A binder for this site on the water stress and hypersensitive response domain-containing protein had to meet several kinds of chemistry at once. A strand offered backbone hydrogen bonds, a helix and its neighbouring loops displayed phenylalanines and leucines, and arginines placed positive charge among these nonpolar groups. All structures and binding effects described here were predicted by computation, not measured.

Target sequence: MKKMAFAAIALGLVACAPAQQQRLVYPPTVEVERIQLTSFSLPAPGRAAVAGVRLELNVDNPNPLPVRLVQLAGVLVLDGQEAGTVTVPDIRLPGQGRARQVAQLTLPVTFKTATTFLNIARGQEVSYRLDGTLTADLGPLGQPTFGPFTLTQGVWKQAPLSVF

Starting minibinder: DETINFFDEDGGESSRRRERKLIEFFARLLEYFEEEEEEDEPEEKRKLKERIEELEEKLRRNQ

The 63-residue binder paired a short strand with target F40 to L42. Its first helix presented L22, F25, F26, L29 and F33 to the nonpolar surface, and its second ran past target A114, L118 and R122. Each mutant was made from the working design, the best sequence up to that point, and compared with it.

## Mutant 1: E19L

In the binder's first helix, E19 formed a salt bridge with target R122, hydrogen-bonded to S162 and lay against F164. With leucine in its place, the modelled interface improved. L19 lost the salt bridge but kept contact with target F164 and made a backbone hydrogen bond to S162, while binder S15 gained contact with target V163. A nonpolar neighbour for the F164 ring may have been worth more than an ion pair competing with water. E19L was carried forward.

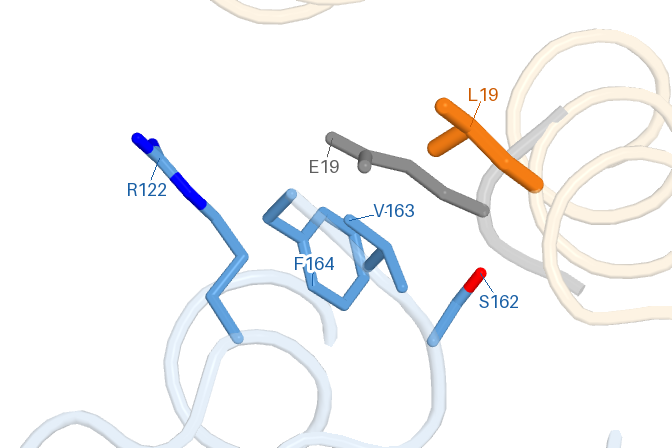
E19L beside target R122, S162, V163 and F164, with the old side chain in gray, the new one in orange and target residues in blue. Here and below, any dashes link polar atoms that lie close in one sampled model; only those that persist from model to model count as bonds in the text.

## Mutant 2: R51K/E56K

Both substitutions lay in the second helix, where R51 touched target L118 near the like charge of R122, and E56 had no lasting contact. The mutant was predicted to bind better. K51 still met target L118 but no longer sat close to R122, and binder R16 reached target F164. Reduced repulsion was a plausible cause, although the two substitutions were not separated. Both entered the working design.

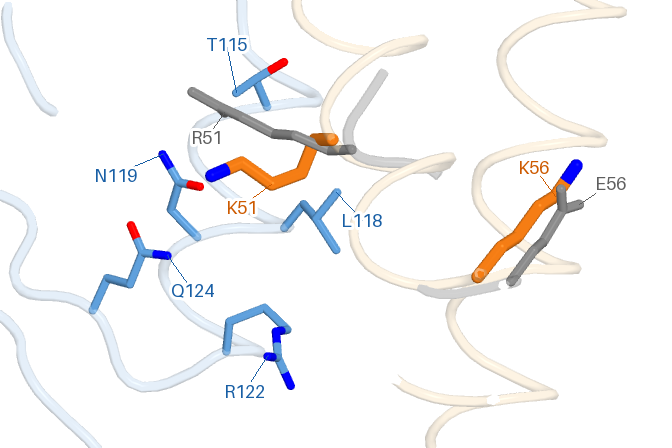
R51K/E56K with target T115, L118, N119 and R122.

## Mutant 3: N62M

N62, near the binder's C terminus, rested against target F164. Methionine there brought a large predicted loss. M62 found no steady partner, and binder S15 lost its hydrogen bonds to target S162 and V163. The asparagine may have helped to hold the target's tail where those bonds could form.

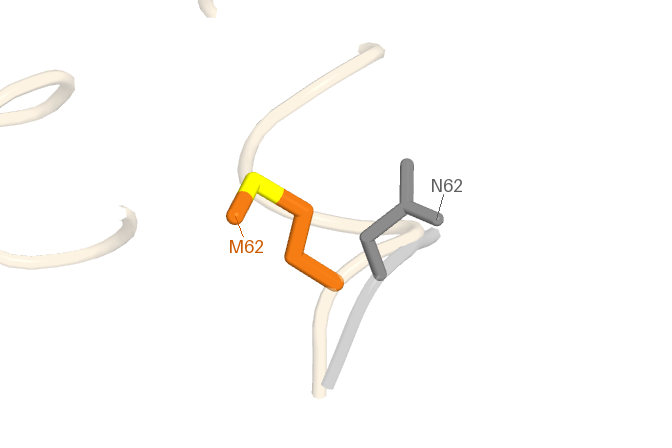
N62M, with the old binder laid onto the new pose and no target residue near enough to be drawn.

## Mutant 4: F6L/E37D/E41G

Binder F6, just beyond the strand, contacted target L37 through F40, A121 and L161, and shared a backbone hydrogen bond with T38. In the loop between the binder's helices, E37 had no regular partner and E41 touched target F111. Together the substitutions gave a predicted gain and were kept. L6 preserved all those contacts except A121, D37 stayed free, and G41 only grazed target F111. Binder F7 gained contact with target T38, and binder L22 with target R122. The smaller leucine may have let its neighbours settle, but the loop changes could also have contributed.

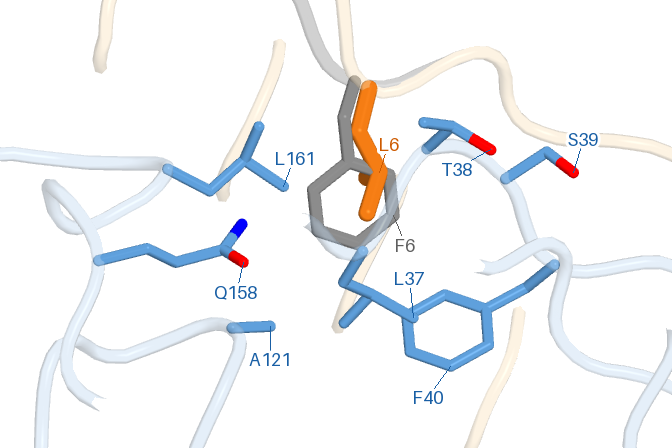
F6L among target L37 to F40, A121 and L161.

## Mutant 5: E2D/I4V/E44P

Binder E2 and I4 made backbone hydrogen bonds to target L42 and F40, respectively. E2 also formed a salt bridge with target R47, and binder E44 leaned on target F111. The modelled interface deteriorated sharply. Both backbone bonds survived and P44 still touched F111, but the salt bridge disappeared, as did the contact of binder L29 with target P43. Shorter side chains or a proline near the start of the second helix might have shifted the fit.

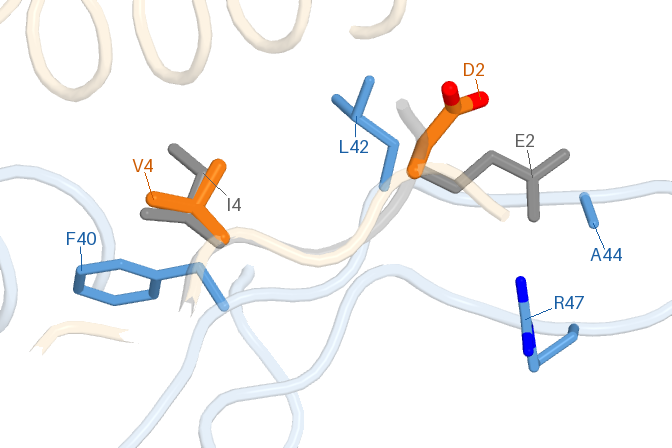
E2D and I4V with target F40, L42, A44 and R47.

## Mutant 6: T3Y/L29F/E44F

Aromatic rings replaced T3, which hydrogen-bonded to target S41, L29, which sat against target P43 and V109, and E44, beside target F111. This mutant was predicted to bind far worse. It could not be placed reliably on the target, so its new contacts were unknown. Crowding by the larger side chains was one possible explanation.

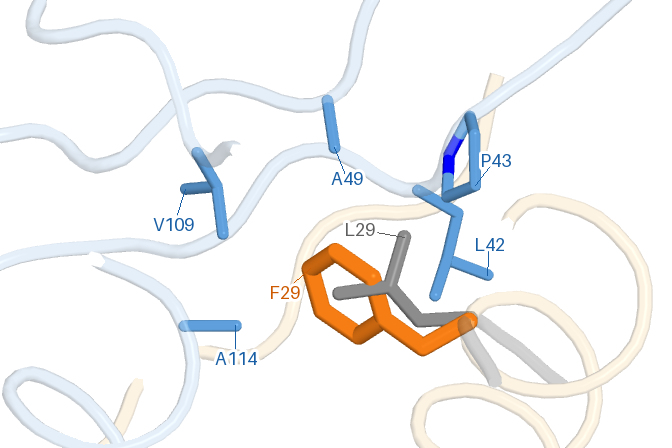
L29F with target L42, P43, V109 and A114.

## Mutant 7: I4L/D40E

Binder I4 held target F40 through its backbone, and binder D40 touched target F111. Predicted binding was essentially unchanged. L4 added packing against F40, E40 kept the F111 contact, and binder K51 gained a hydrogen bond to target N119. Both substitutions conserved the original chemistry, which probably explained their small effect, and neither was kept.

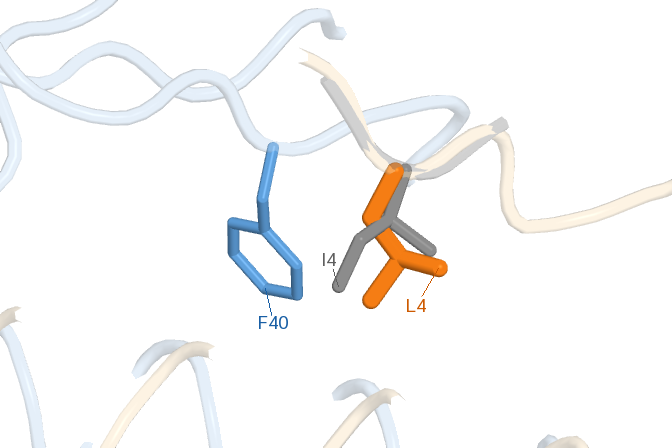
I4L beside target F40.

## Mutant 8: L6F/K51R/K58I

The starting residues returned at L6, which lay along the target strand and L161, and at K51, which touched target L118. Isoleucine replaced K58, a positive charge near target R122. The modelled interface held level, and the working design stayed as it was. F6 reached target A121 in place of L161, R51 stayed on L118, and I58 met V163 and F164. Binder E54 formed a salt bridge with target R122, but binder S15 and R16 lost contacts with the target's tail. Favorable and unfavorable changes may have cancelled.

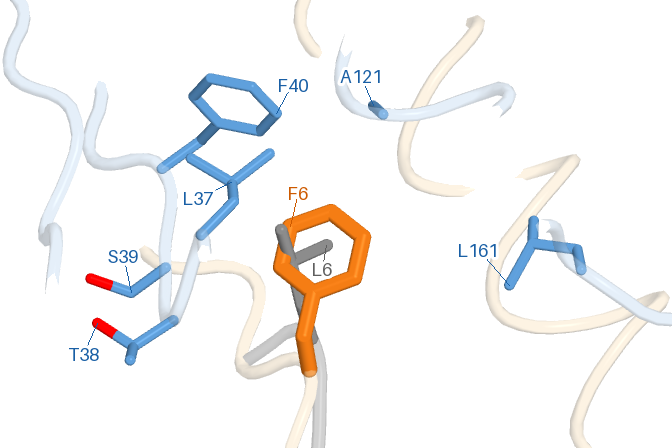
L6F among target L37 to F40, A121 and L161.

## Mutant 9: I4L

Here the only change was at I4, the backbone partner of target F40. There was no appreciable predicted gain or loss, and isoleucine stayed. L4 again kept the hydrogen bond and added packing on F40, suggesting that the backbone pairing mattered more than the choice between these isomers.

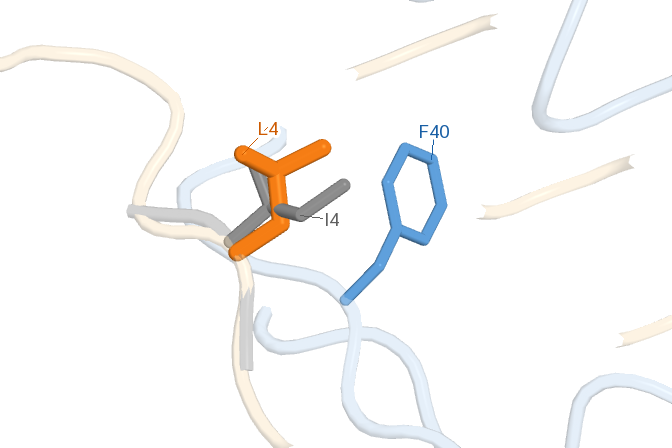
I4L and the neighbouring target residue F40.

## Mutant 10: I4Y/G41F/L48S

In the working design, I4 paired with target F40, G41 lay at the fringe of target F111, and L48 covered target A114. The substitutions were predicted to weaken binding greatly, and no dependable bound arrangement emerged. Serine may have removed nonpolar support from the second helix, or the new rings may have lacked room.

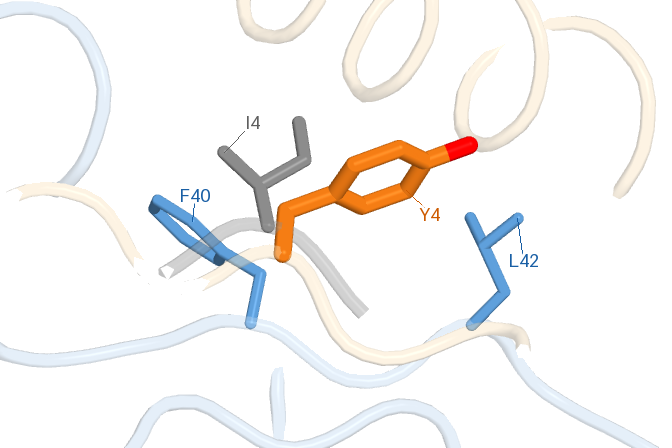
I4Y with target F40 and L42.

## Mutant 11: E2D/R28K

Both substitutions preserved charge, at E2, the salt-bridge partner of target R47, and at R28, which lay against target L42. The mutant was predicted to bind worse. D2 kept its backbone bond but lost the salt bridge, K28 still touched L42, and binder L22 parted from target R122. Side-chain reach or shape seemed to matter at one or both positions.

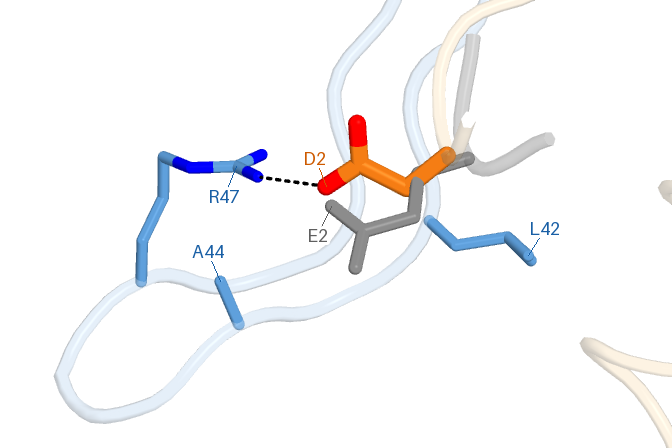
E2D with target L42, A44 and R47.

## Mutant 12: I4V/F33N/K51R

F33, late in the first helix, spanned target T110, F111 and A114, while binder I4 and K51 met target F40 and L118, respectively. A large predicted loss followed. V4 and R51 kept those partners, but N33 touched only F111, and binder S15 and R16 lost contacts with the target's tail. Trading a broad ring for a small amide was a likely cause, although I4V had now appeared in two mutants with large predicted losses.

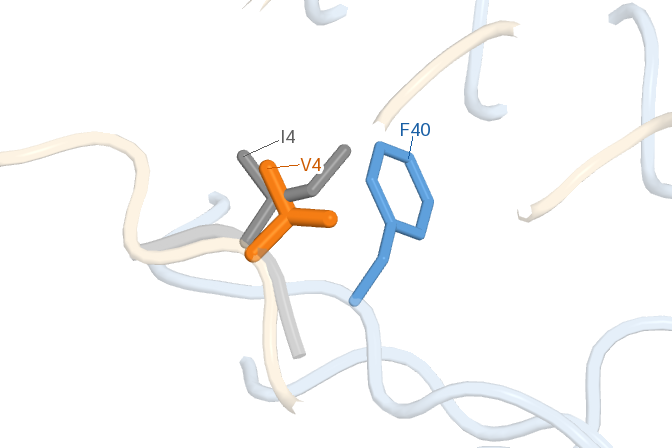
I4V beside target F40.

## Mutant 13: L6Y/D40M

Binder L6 nestled among target L37 to F40 and L161, and binder D40 bordered target F111. The modelled interface deteriorated markedly. M40 retained the F111 contact, whereas Y6 kept target T38 and L161 but lost L37, S39 and F40. Since phenylalanine had fitted here, the tyrosine hydroxyl may have been hard to accommodate, though an effect of D40M could not be excluded.

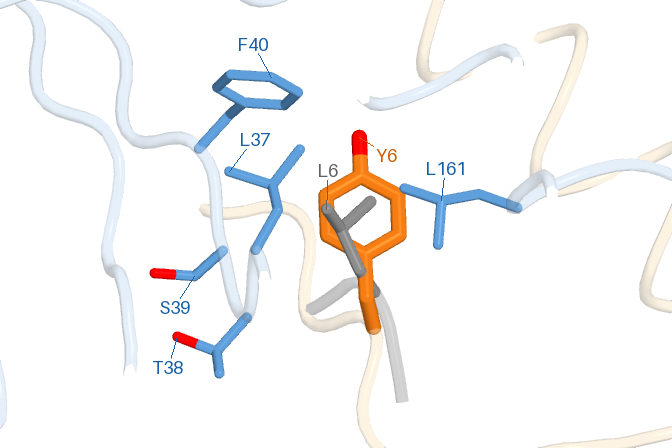
L6Y among target L37 to F40 and L161.

## Mutant 14: D40P/G41S/K45R

These binder positions clustered near target F111, which D40 contacted and G41 and K45 merely brushed. Predicted binding was much worse. P40 stayed against F111, S41 and R45 had no stable contacts, and binder S15 and R16 again lost interactions with the target's tail. Adding proline while removing glycine restricts a backbone, and may have altered how the loop positioned the helices.

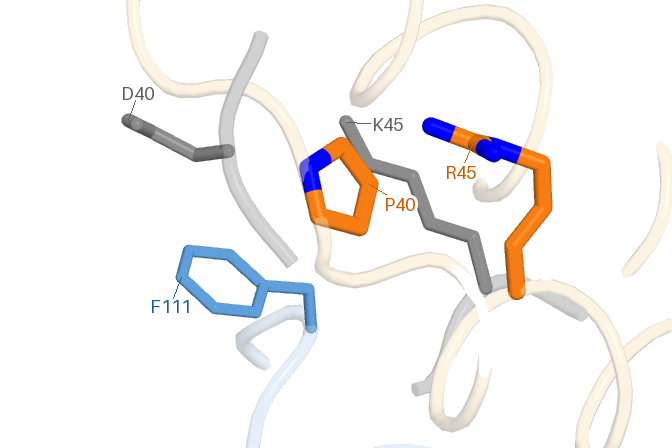
D40P and K45R with target F111.

## Mutant 15: R28K/L48F

Binder R28 flanked target L42, and binder L48 sat on target A114. Replacing both was predicted to weaken binding severely. The new residues kept the same partners, so the local contacts did not explain the result. Farther away, binder S15 lost its hydrogen bonds to target S162 and V163, perhaps because the bulkier F48 displaced the helices.

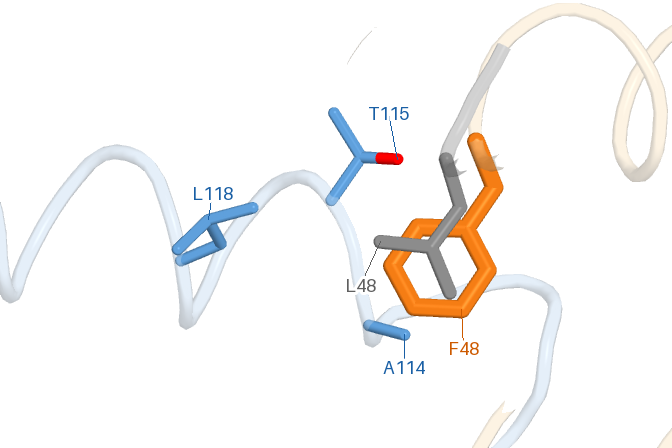
L48F with target A114, T115 and L118.

## Mutant 16: F7R/R18Q/L48P

Binder F7 lay over target Q36 and T38, R18 hydrogen-bonded to the backbone of target L161, and L48 contacted target A114. The predicted loss was large, and the binder's placement was too uncertain to interpret. Proline within the second helix could have disrupted the fold, while the other substitutions put direct contacts at risk.

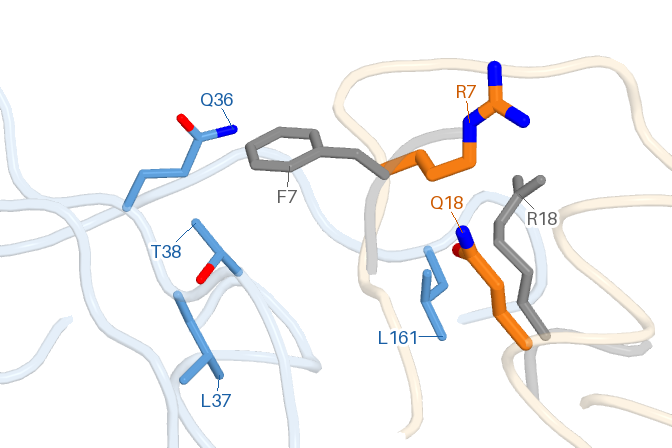
F7R and R18Q with target Q36, L37, T38 and L161.

## Mutant 17: E2D

E2, bonded to the backbone of target L42 and paired with R47, was now shortened on its own. The mutant was predicted to bind about as well and was not adopted. D2 kept both interactions and added packing on L42. Aspartate could therefore reach the arginine, which suggested that the predicted losses of mutants 5 and 11 arose from the accompanying substitutions, alone or combined with E2D.

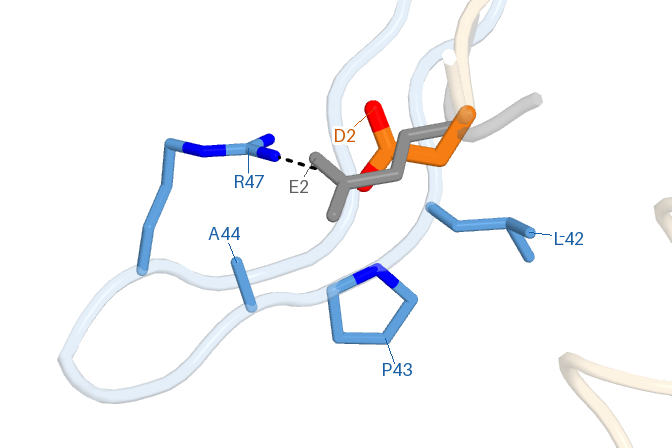
E2D with target L42, P43, A44 and R47.

## Mutant 18: D1L

The binder's first residue, D1, made only glancing contact with target L42. Leucine left predicted binding much the same and was not kept. L1 engaged the target no more closely, probably because a loose chain end buries little surface.

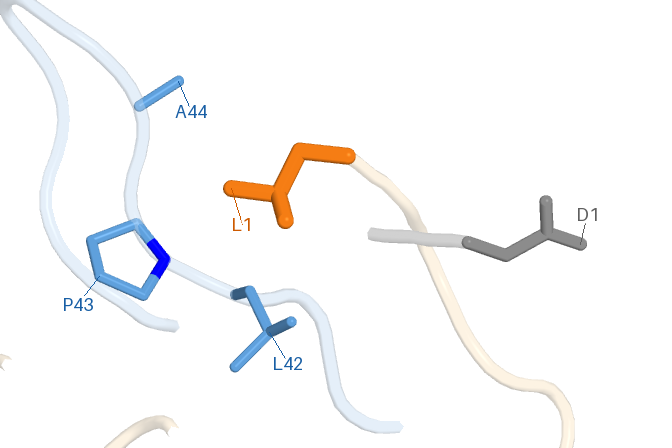
D1L near target L42, P43 and A44, with the old binder laid onto the new pose.

## The final design

The best design overall was mutant 4, which carried F6L/E19L/E37D/E41G/R51K/E56K. Its interface was modelled with confidence, and it was predicted to bind far better than the starting binder.

Final sequence: DETINLFDEDGGESSRRRLRKLIEFFARLLEYFEEEDEEDGPEEKRKLKEKIEELKEKLRRNQ

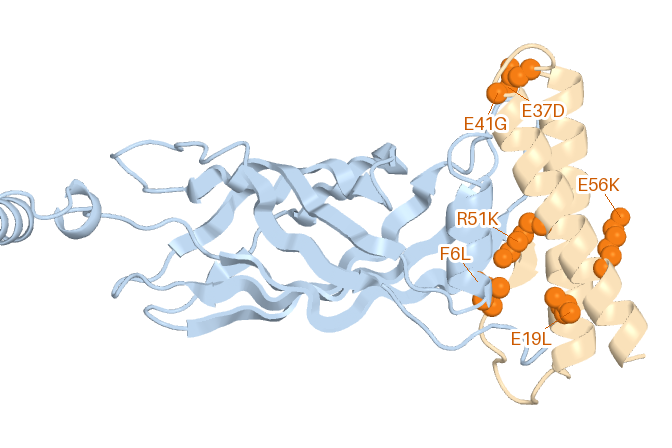
The whole final complex, with the target in pale blue, the binder in pale orange and the side chains that differ from the start as orange spheres.

## What the predictions favored

The predictions favored a paired strand beside a broad nonpolar face. Binder positions 2, 4 and 6 made backbone hydrogen bonds to target L42, F40 and T38. Position 2 accepted either acidic residue opposite target R47, position 4 took isoleucine or leucine, and position 6 accommodated leucine or phenylalanine. Binder L22, F25, F26, L29, F33, L48 and L55 covered the surface around target F40, L42, F111, A114 and L118, although L22, F25, F26 and L55 were never varied.

At the target's tail, single substitutions gave the clearest evidence: the models preferred leucine to glutamate at binder position 19, and asparagine to methionine at 62. Predicted losses often coincided with broken hydrogen bonds between binder S15 and this tail. Lysine at binder position 51 and glycine at 41 belonged to favorable combinations, without individual proof.

The predictions argued against R28K and, more tentatively because each came with other changes, against tyrosine at binder position 6, a small polar residue at 33, replacement of L48, extra aromatic bulk along the strand or at 29, and proline in the connecting loop or second helix. Overall, they favored nonpolar side chains sized to the existing surface, with the hydrogen bonds to the target's strand and tail left intact.